A minibinder against an RHS repeat protein from Selenomonas

The starting design is a 65-residue minibinder that lays strands, loops and a helix across a surface made mostly of β-strands. Its target is an RHS repeat protein from Selenomonas, possibly just one domain of it.

Target sequence: MLLSYRYDELGRKISQTDITGRQVNNRFDKSNQLVDICNEFDQSIVSFARDADGAIQKITHANGMWQDIAYDADKNIVSLTVATPDKILAQNTYRYDGNGQRIEKNELTGHNTTL

Starting binder: MPYRVLILKNGDADPLDYETDTPPEEVYKLISSSDSKGLPQQVPVRDVRTGEVRKVDADRLIFLN

Computed backbone of the complex, before any changes:
């Protein structure tokens, strides 16, 4: 079985079938931003909520896992939470220098790491 | 069996074309920890179109399964 793609009239990749025959379908909003990825039965696998600047702020998985993401003005990740419905798996904040290099990571356990 | 992933970059994710052999539960553990130099831990990711493998920061992966 071959890797195959389908595109809409705007050139957006709307479907992919991998070499095992598994298909995913991509859904876009009116601003051409990806908002949902579904299986071949149109059941959501993962969905995206975006902030006012269009950046992915929340990722929700079909199994109930979610991620919350925040950014600075340069679109560097400044905070990330990964969780199940029952617990936080990761909760980090980050700082950056003027060249966009990550120079600090703070973890849920309270450890600060200068990078 | 590989896991399909998207890579988060500049607040967005291009649809499709990457996979990893690293399971999501291991990636989430890597997100909560740092390497010996304090840098984000990285995960090998394969471009399904070319077969090219590169390392990607664990906190930029979005699993599709």
């Amino acid at each position: 079985m071959l890797l195959s793609y389908r595109y809409d009239e705007l050139g957006r990749k709307i479907s992919q079938t991998d070499i095992t025959g598994r298909q995913v379908n991509n859904r876009f909003d009116k601003s051409n931003q990806l908002v949902d990825i579904c299986n071949e039965f149109d059941q959501s696998i993962v969905s995206f909520a975006r902030d006012a600047d269009g950046a992915i702020q929340k990722i929700t998985h079909a199994n109930g896992m979610w991620q919350d993401i925040a950014y600075d003005a340069d679109k560097n990740i400044v905070s990330l939470t990964v969780a199940t419905p029952d617990k936080i798996l990761a909760q980090n904040t980050y700082r950056y220098d003027g060249n966009g290099q990550r120079i600090e990571k703070n973890e849920l356990t309270g450890h600060n790491t200068t990078l | 069996m590989p896991y399909r992933v998207l890579i988060l970059k500049n607040g967005d994710a291009d649809p499709l074309d990457y996979e990893t052999d690293t399971p999501p539960e291991e990636v989430y553990k890597l997100i909560s920890s740092s390497d010996s130099k304090g840098l984000p831990q990285q995960v090998p990711v394969r471009d399904v179109r070319t077969g090219e493998v590169r390392k990607v920061d664990a906190d930029r992966l979005i699993f599709l399964n």

Binder I62, on a strand, rests against target F48 and I59, while Y28 and I31 on the binder's helix cover a hydrophobic patch around target V82. Binder D12, D17 and D59 form salt bridges with target R50, K13 and R102, respectively. Every structure, gain, loss and neutral effect described here is a computational estimate, not a measurement. Each mutant is built on and compared with the parent, the best design up to that point.

The first mutant combines G11->N and I62->Q. Binder G11 makes a backbone hydrogen bond with target I56, and I62 lies on target F48 and I59. Introduced into the binder, the pair gives a predicted affinity that is badly compromised. N11 has no stable contact, and Q62 keeps target I59 but loses F48. Either loss could be responsible, and the starting design remains the parent.

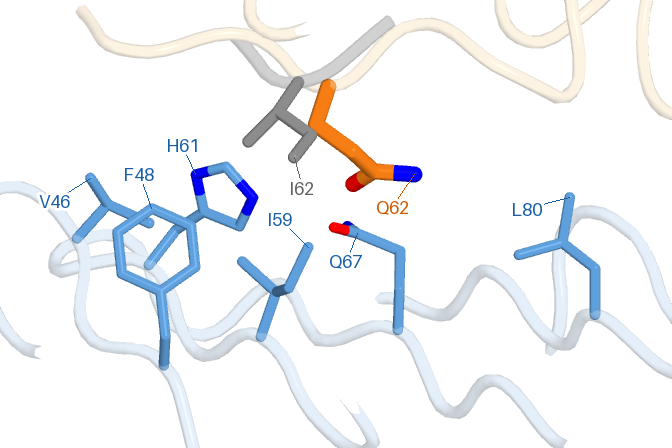
I62->Q near target F48, I59 and H61, with the old side chain gray, the new one orange and target residues blue. Dashes in these pictures mark polar contacts in a single prediction; a bond that most other predictions lack is treated as absent in the text.

P15->G removes a loop proline that only grazes target K13, N26 and F28. The computed verdict is neutral, and the parent stays. G15 makes no lasting contact, though its neighbor L16 gains a backbone hydrogen bond to target Q16. The proline apparently has little to lose here.

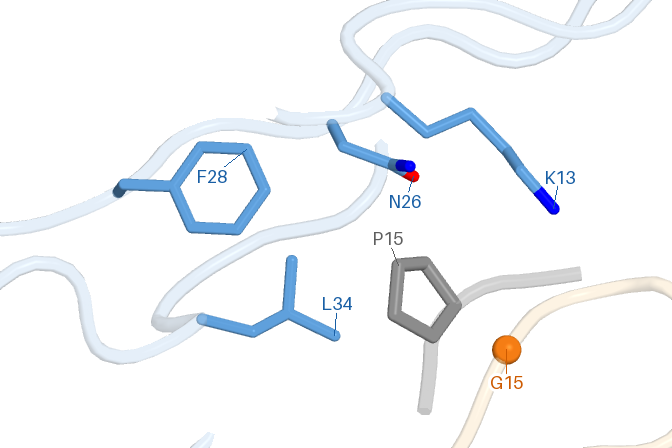
P15->G beside target K13, N26 and F28.

R4->Y and D12->K alter two binder residues that form salt bridges, with target D18 and R50 respectively. This variant is predicted to bind about as strongly as the parent and is set aside. Y4 hydrogen-bonds to target D18 and leans on R22, while K12 just brushes target I56. Neither bridge seems essential, although the tyrosine may be compensating.

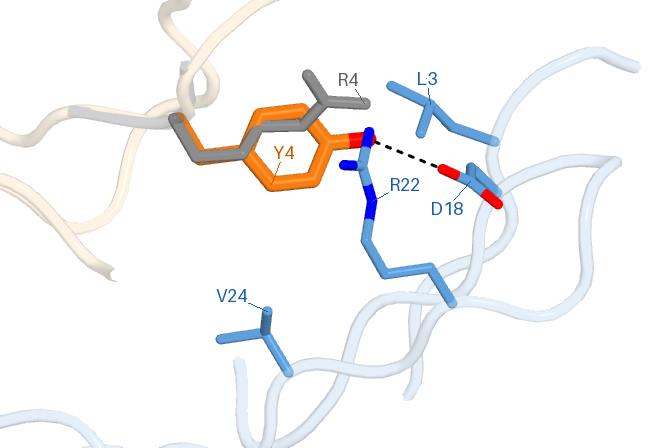
R4->Y with target D18, R22 and V24.

Next come Y28->F and G38->V. Binder Y28 covers target M65, V82 and L89, and G38 skims target T113 and L115. The modelled grip is no tighter or looser than before, so neither is kept. F28 holds target M65 and V82 without L89, and V38 finds no regular partner. The tyrosine hydroxyl looks dispensable, as one might expect on a greasy patch.

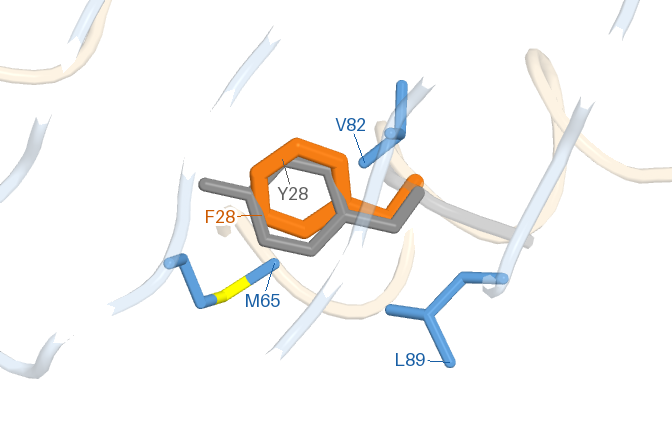
Y28->F against target M65, V82 and L89.

L64->V shortens a residue near the binder's C-terminus that makes only glancing contact with target I37, I45 and V46. The mutation is expected to strengthen the complex, and this mutant becomes the parent. V64 settles against target I37 and I45, and binder P15 now meets target N26. A compact, β-branched side chain probably seats better on this hydrophobic stretch of sheet.

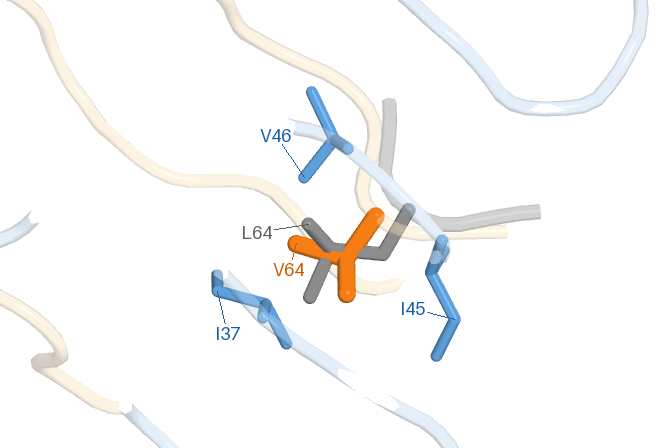
L64->V beside target I37, I45 and V46.

Q41->E puts a charge on a binder loop residue with no persistent target contact. Predicted affinity is conserved, and the parent is unchanged. E41 is just as detached, so the charge presumably faces solvent.

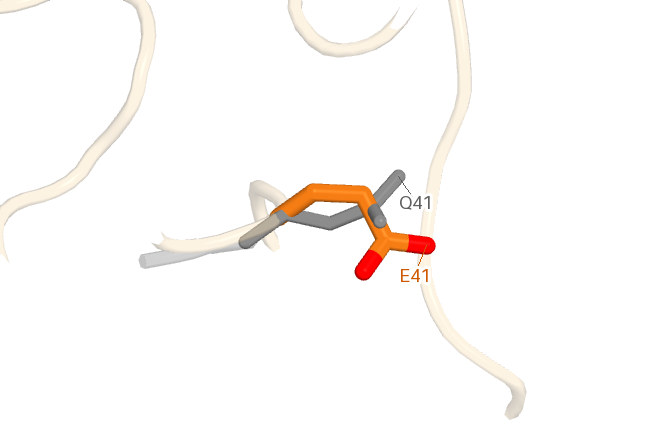
Q41->E, with no target residue near enough to draw.

S32->A and L39->G arrive together. Binder S32, on the helix, touches target A90, while L39 has no stable contact in this parent. The computed verdict is a gain, and both are carried forward. A32 still touches target A90 and G39 remains free, so the contacts do not explain it. Alanine favors helices and suits a nonpolar neighbor, but the credit could belong to either mutation.

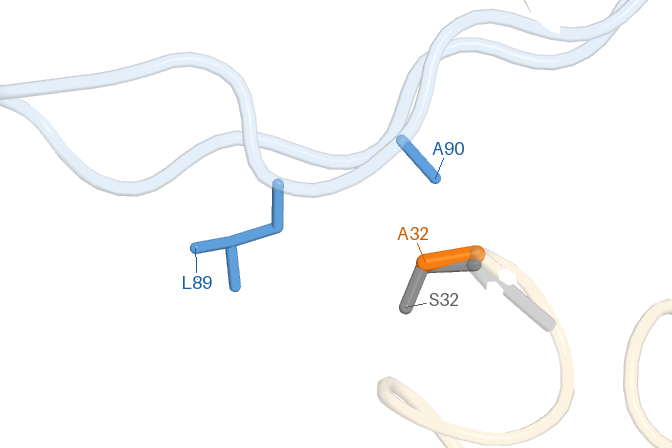
S32->A next to target L89 and A90.

L6->V trims a binder strand residue lying against target I37. The variant is predicted to bind about as strongly and is not adopted. V6 scarcely reaches target I37, which suggests that this contact contributes little.

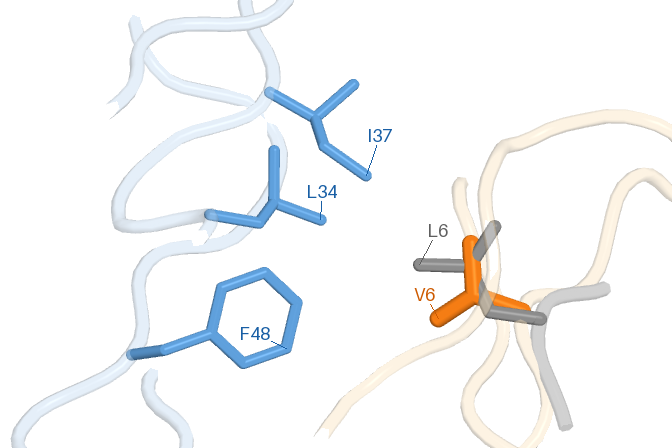
L6->V near target L34, I37 and F48.

R49->V replaces a binder loop arginine resting on target Y5. The predicted grip is much the same as before, and the parent stands. V49 rests on the same ring, so nonpolar contact seems to be enough without the charge.

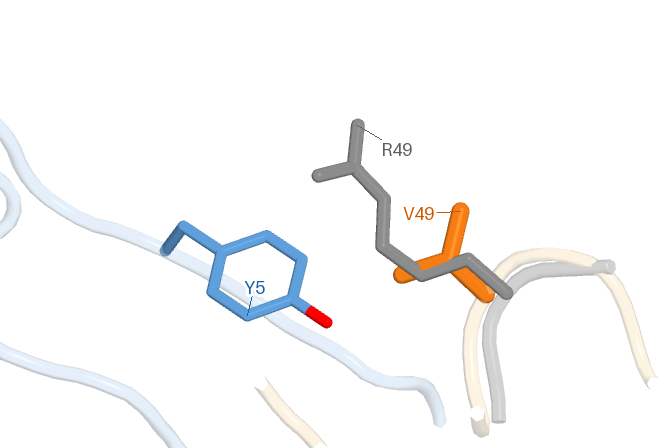
R49->V against target Y5.

I62->Q now appears alone, again replacing the isoleucine on target F48 and I59. It is expected to weaken the complex severely and is rejected. Q62 keeps target I59 and hydrogen-bonds to H61 and Q67, but leaves F48, and binder L8 comes away from target I56. The new hydrogen bonds apparently cannot repay the lost hydrophobic contact. This mutation could by itself account for the first mutant's predicted loss.

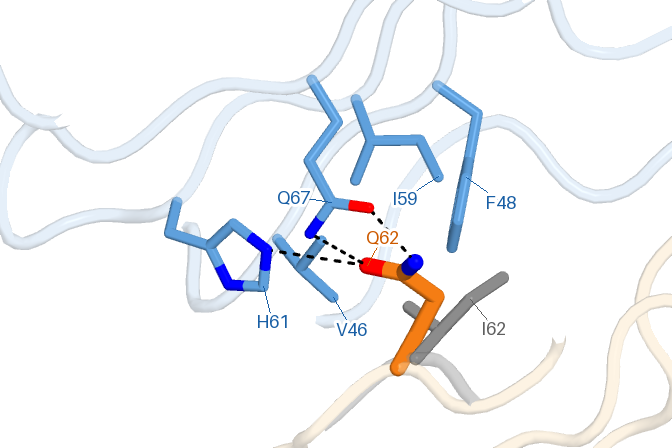
I62->Q among target F48, I59, H61 and Q67.

S33->G changes a binder loop residue whose backbone hydrogen-bonds to target K105. The modelled affinity is conserved, and the parent keeps its serine. G33 only brushes target K105 and E107. Binder I31 also has a backbone bond to that lysine, which may cushion the loss.

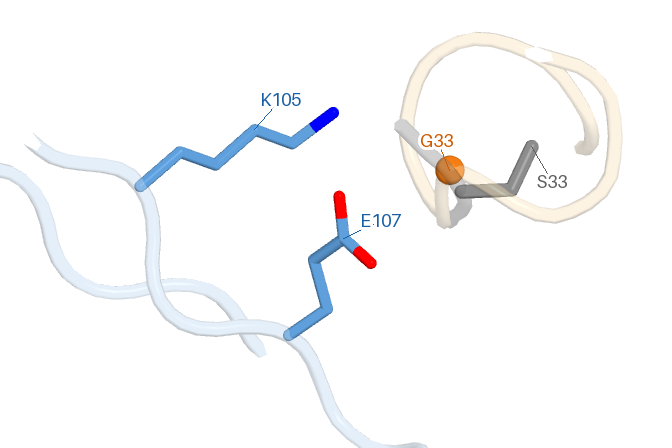
S33->G beside target K105 and E107.

V64->I enlarges the binder valine that sits on target I37 and I45. The computed verdict is neutral, so valine stays. I64 keeps target I37 and trades I45 for V46. Both β-branched residues fit, consistent with shape mattering more than size at this position.

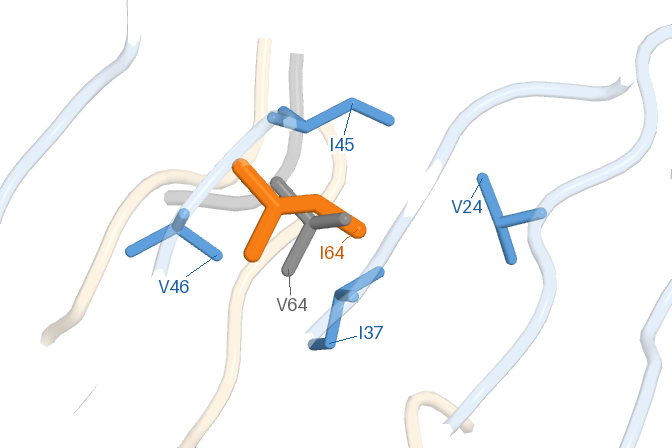
V64->I with target I37, I45 and V46.

G11->I and D59->L make two binder loop positions hydrophobic. G11 has its backbone bond to target I56, while D59 hydrogen-bonds to target Y94 and pairs with R102. The variant is predicted to bind far less strongly and is dropped. I11 keeps the backbone bond and adds contact with target A55, Y71 and K75. L59 touches target I77 and Y94 but gives up both polar interactions, although binder D57 picks up R102. Losing the carboxylate is a plausible cause, but so is straining a loop that may need glycine.

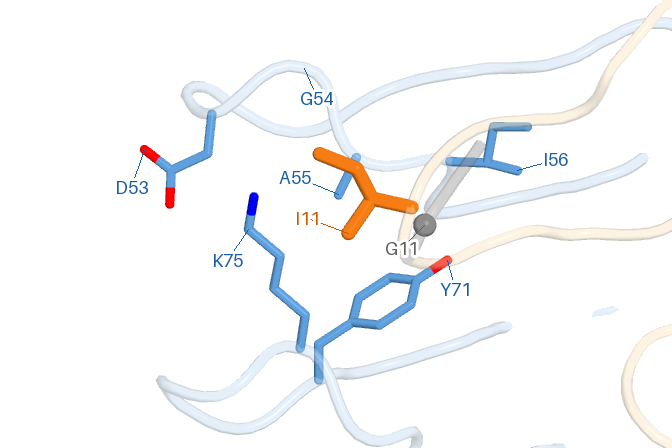
G11->I near target A55, I56, Y71 and K75.

A32->M and I62->V enlarge the binder residue on target A90 and shrink the one on target F48 and I59. The modelled grip is looser than before, and neither is retained. M32 reaches target L89 as well as A90, and V62 keeps both partners. However, binder I31 loses target V82 and binder L8 loses target I56. Methionine may nudge the helix away, or valine may underfill its site, and this mutant cannot distinguish the two.

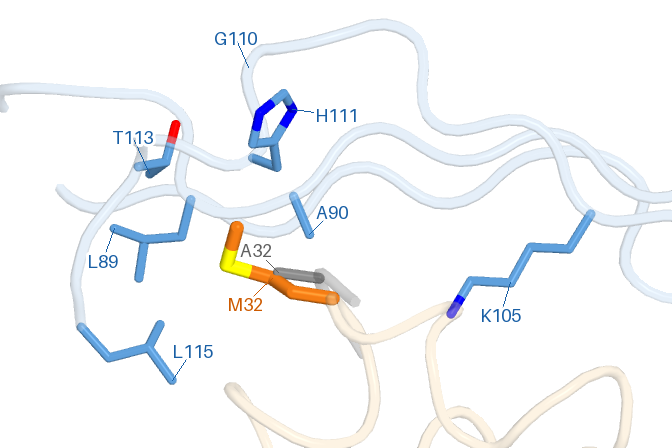
A32->M beside target L89, A90 and K105.

Y28->A and I62->Y take a ring from the binder position on target M65 and V82 and add one at the position on target F48 and I59. The pair is expected to weaken the complex greatly, and the parent stays. The binder adopts a different pose, with A28 against target V82 and L89, and Y62 spread over target V46, F48, I59 and H61. A gap under the helix, excess bulk at 62, or both could drive the shift.

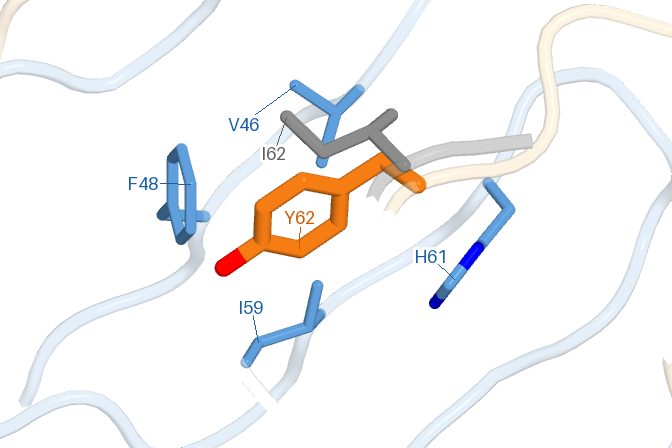
I62->Y near target V46, F48, I59 and H61, with the old binder superposed on the new pose.

D59->E adds one methylene to the binder acid that engages target Y94 and R102. Introduced into the binder, it gives an improved predicted affinity, and this mutant becomes the parent. E59 keeps both interactions, adds a salt bridge to target K105 and lies against target L80 and Y94. Binder D35 also now pairs with target R102 and K105. The longer side chain probably lets the carboxylate reach both bases while its stem covers nonpolar surface.

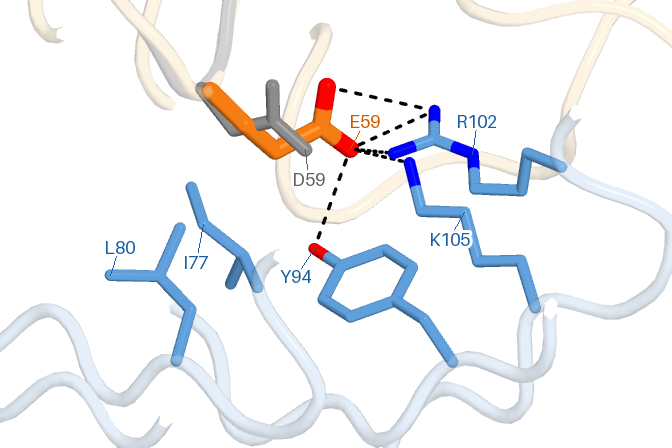
D59->E among target L80, Y94, R102 and K105.

G11->D is paired with V64->M. Binder G11 bonds to the backbone of target I56, while V64 touches target I37 and makes a backbone hydrogen bond to R22. The computed verdict is a loss, and the parent stands. D11 keeps its backbone bond, contacts target A55 and Y71, and forms a salt bridge with K75. M64 touches target V24 and I37 but loses the R22 bond, and binder L6, L8 and P15 slip off target F48, I77 and F28, respectively. Either the side chain at 11 or the unbranched methionine may disturb the wider fit.

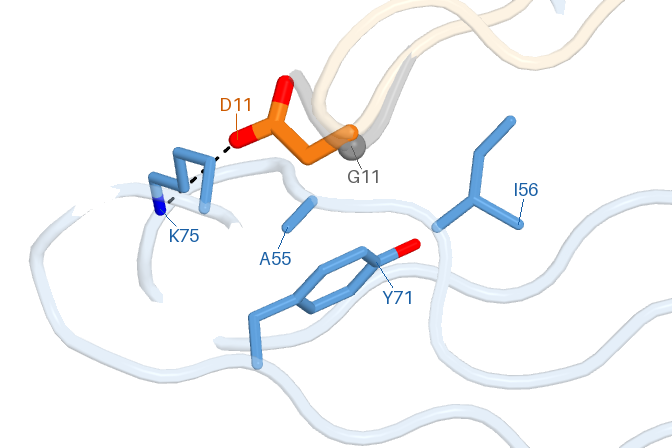
G11->D beside target A55, I56, Y71 and K75.

The best design overall carries S32->A, L39->G, D59->E and L64->V. It is predicted to bind far better than the starting design, with a confidently modelled interface.

Final binder: MPYRVLILKNGDADPLDYETDTPPEEVYKLIASSDSKGGPQQVPVRDVRTGEVRKVDAERLIFVN

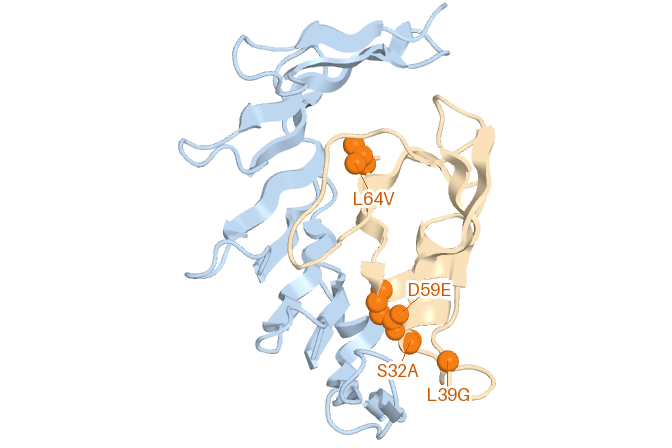
The final complex, with the target pale blue, the binder pale orange and side chains that differ from the start as orange spheres.

On this target, the predictions favor hydrophobic side chains fitted to the sheet, together with acids at its basic patch. Binder position 62 does best with isoleucine against target F48 and I59, and position 64 with valine or isoleucine against target I37. Position 59 favors glutamate, which joins binder D35 at target R102 and K105. The helix covers the patch around target V82 with I31 and an aromatic residue at 28, tyrosine or phenylalanine. Alanine at 32 and glycine at 39 are favored as a pair, while binder positions 4, 6, 12, 15, 33, 38, 41 and 49 tolerate the substitutions tried.

The clearest thing to avoid is glutamine at 62, even though it offers new hydrogen bonds. Replacing G11, removing the acid at 59 or the ring at 28, placing valine or tyrosine at 62, and placing methionine at 32 or 64 all accompany predicted losses, but only in double mutants, so each is suspect without being individually established.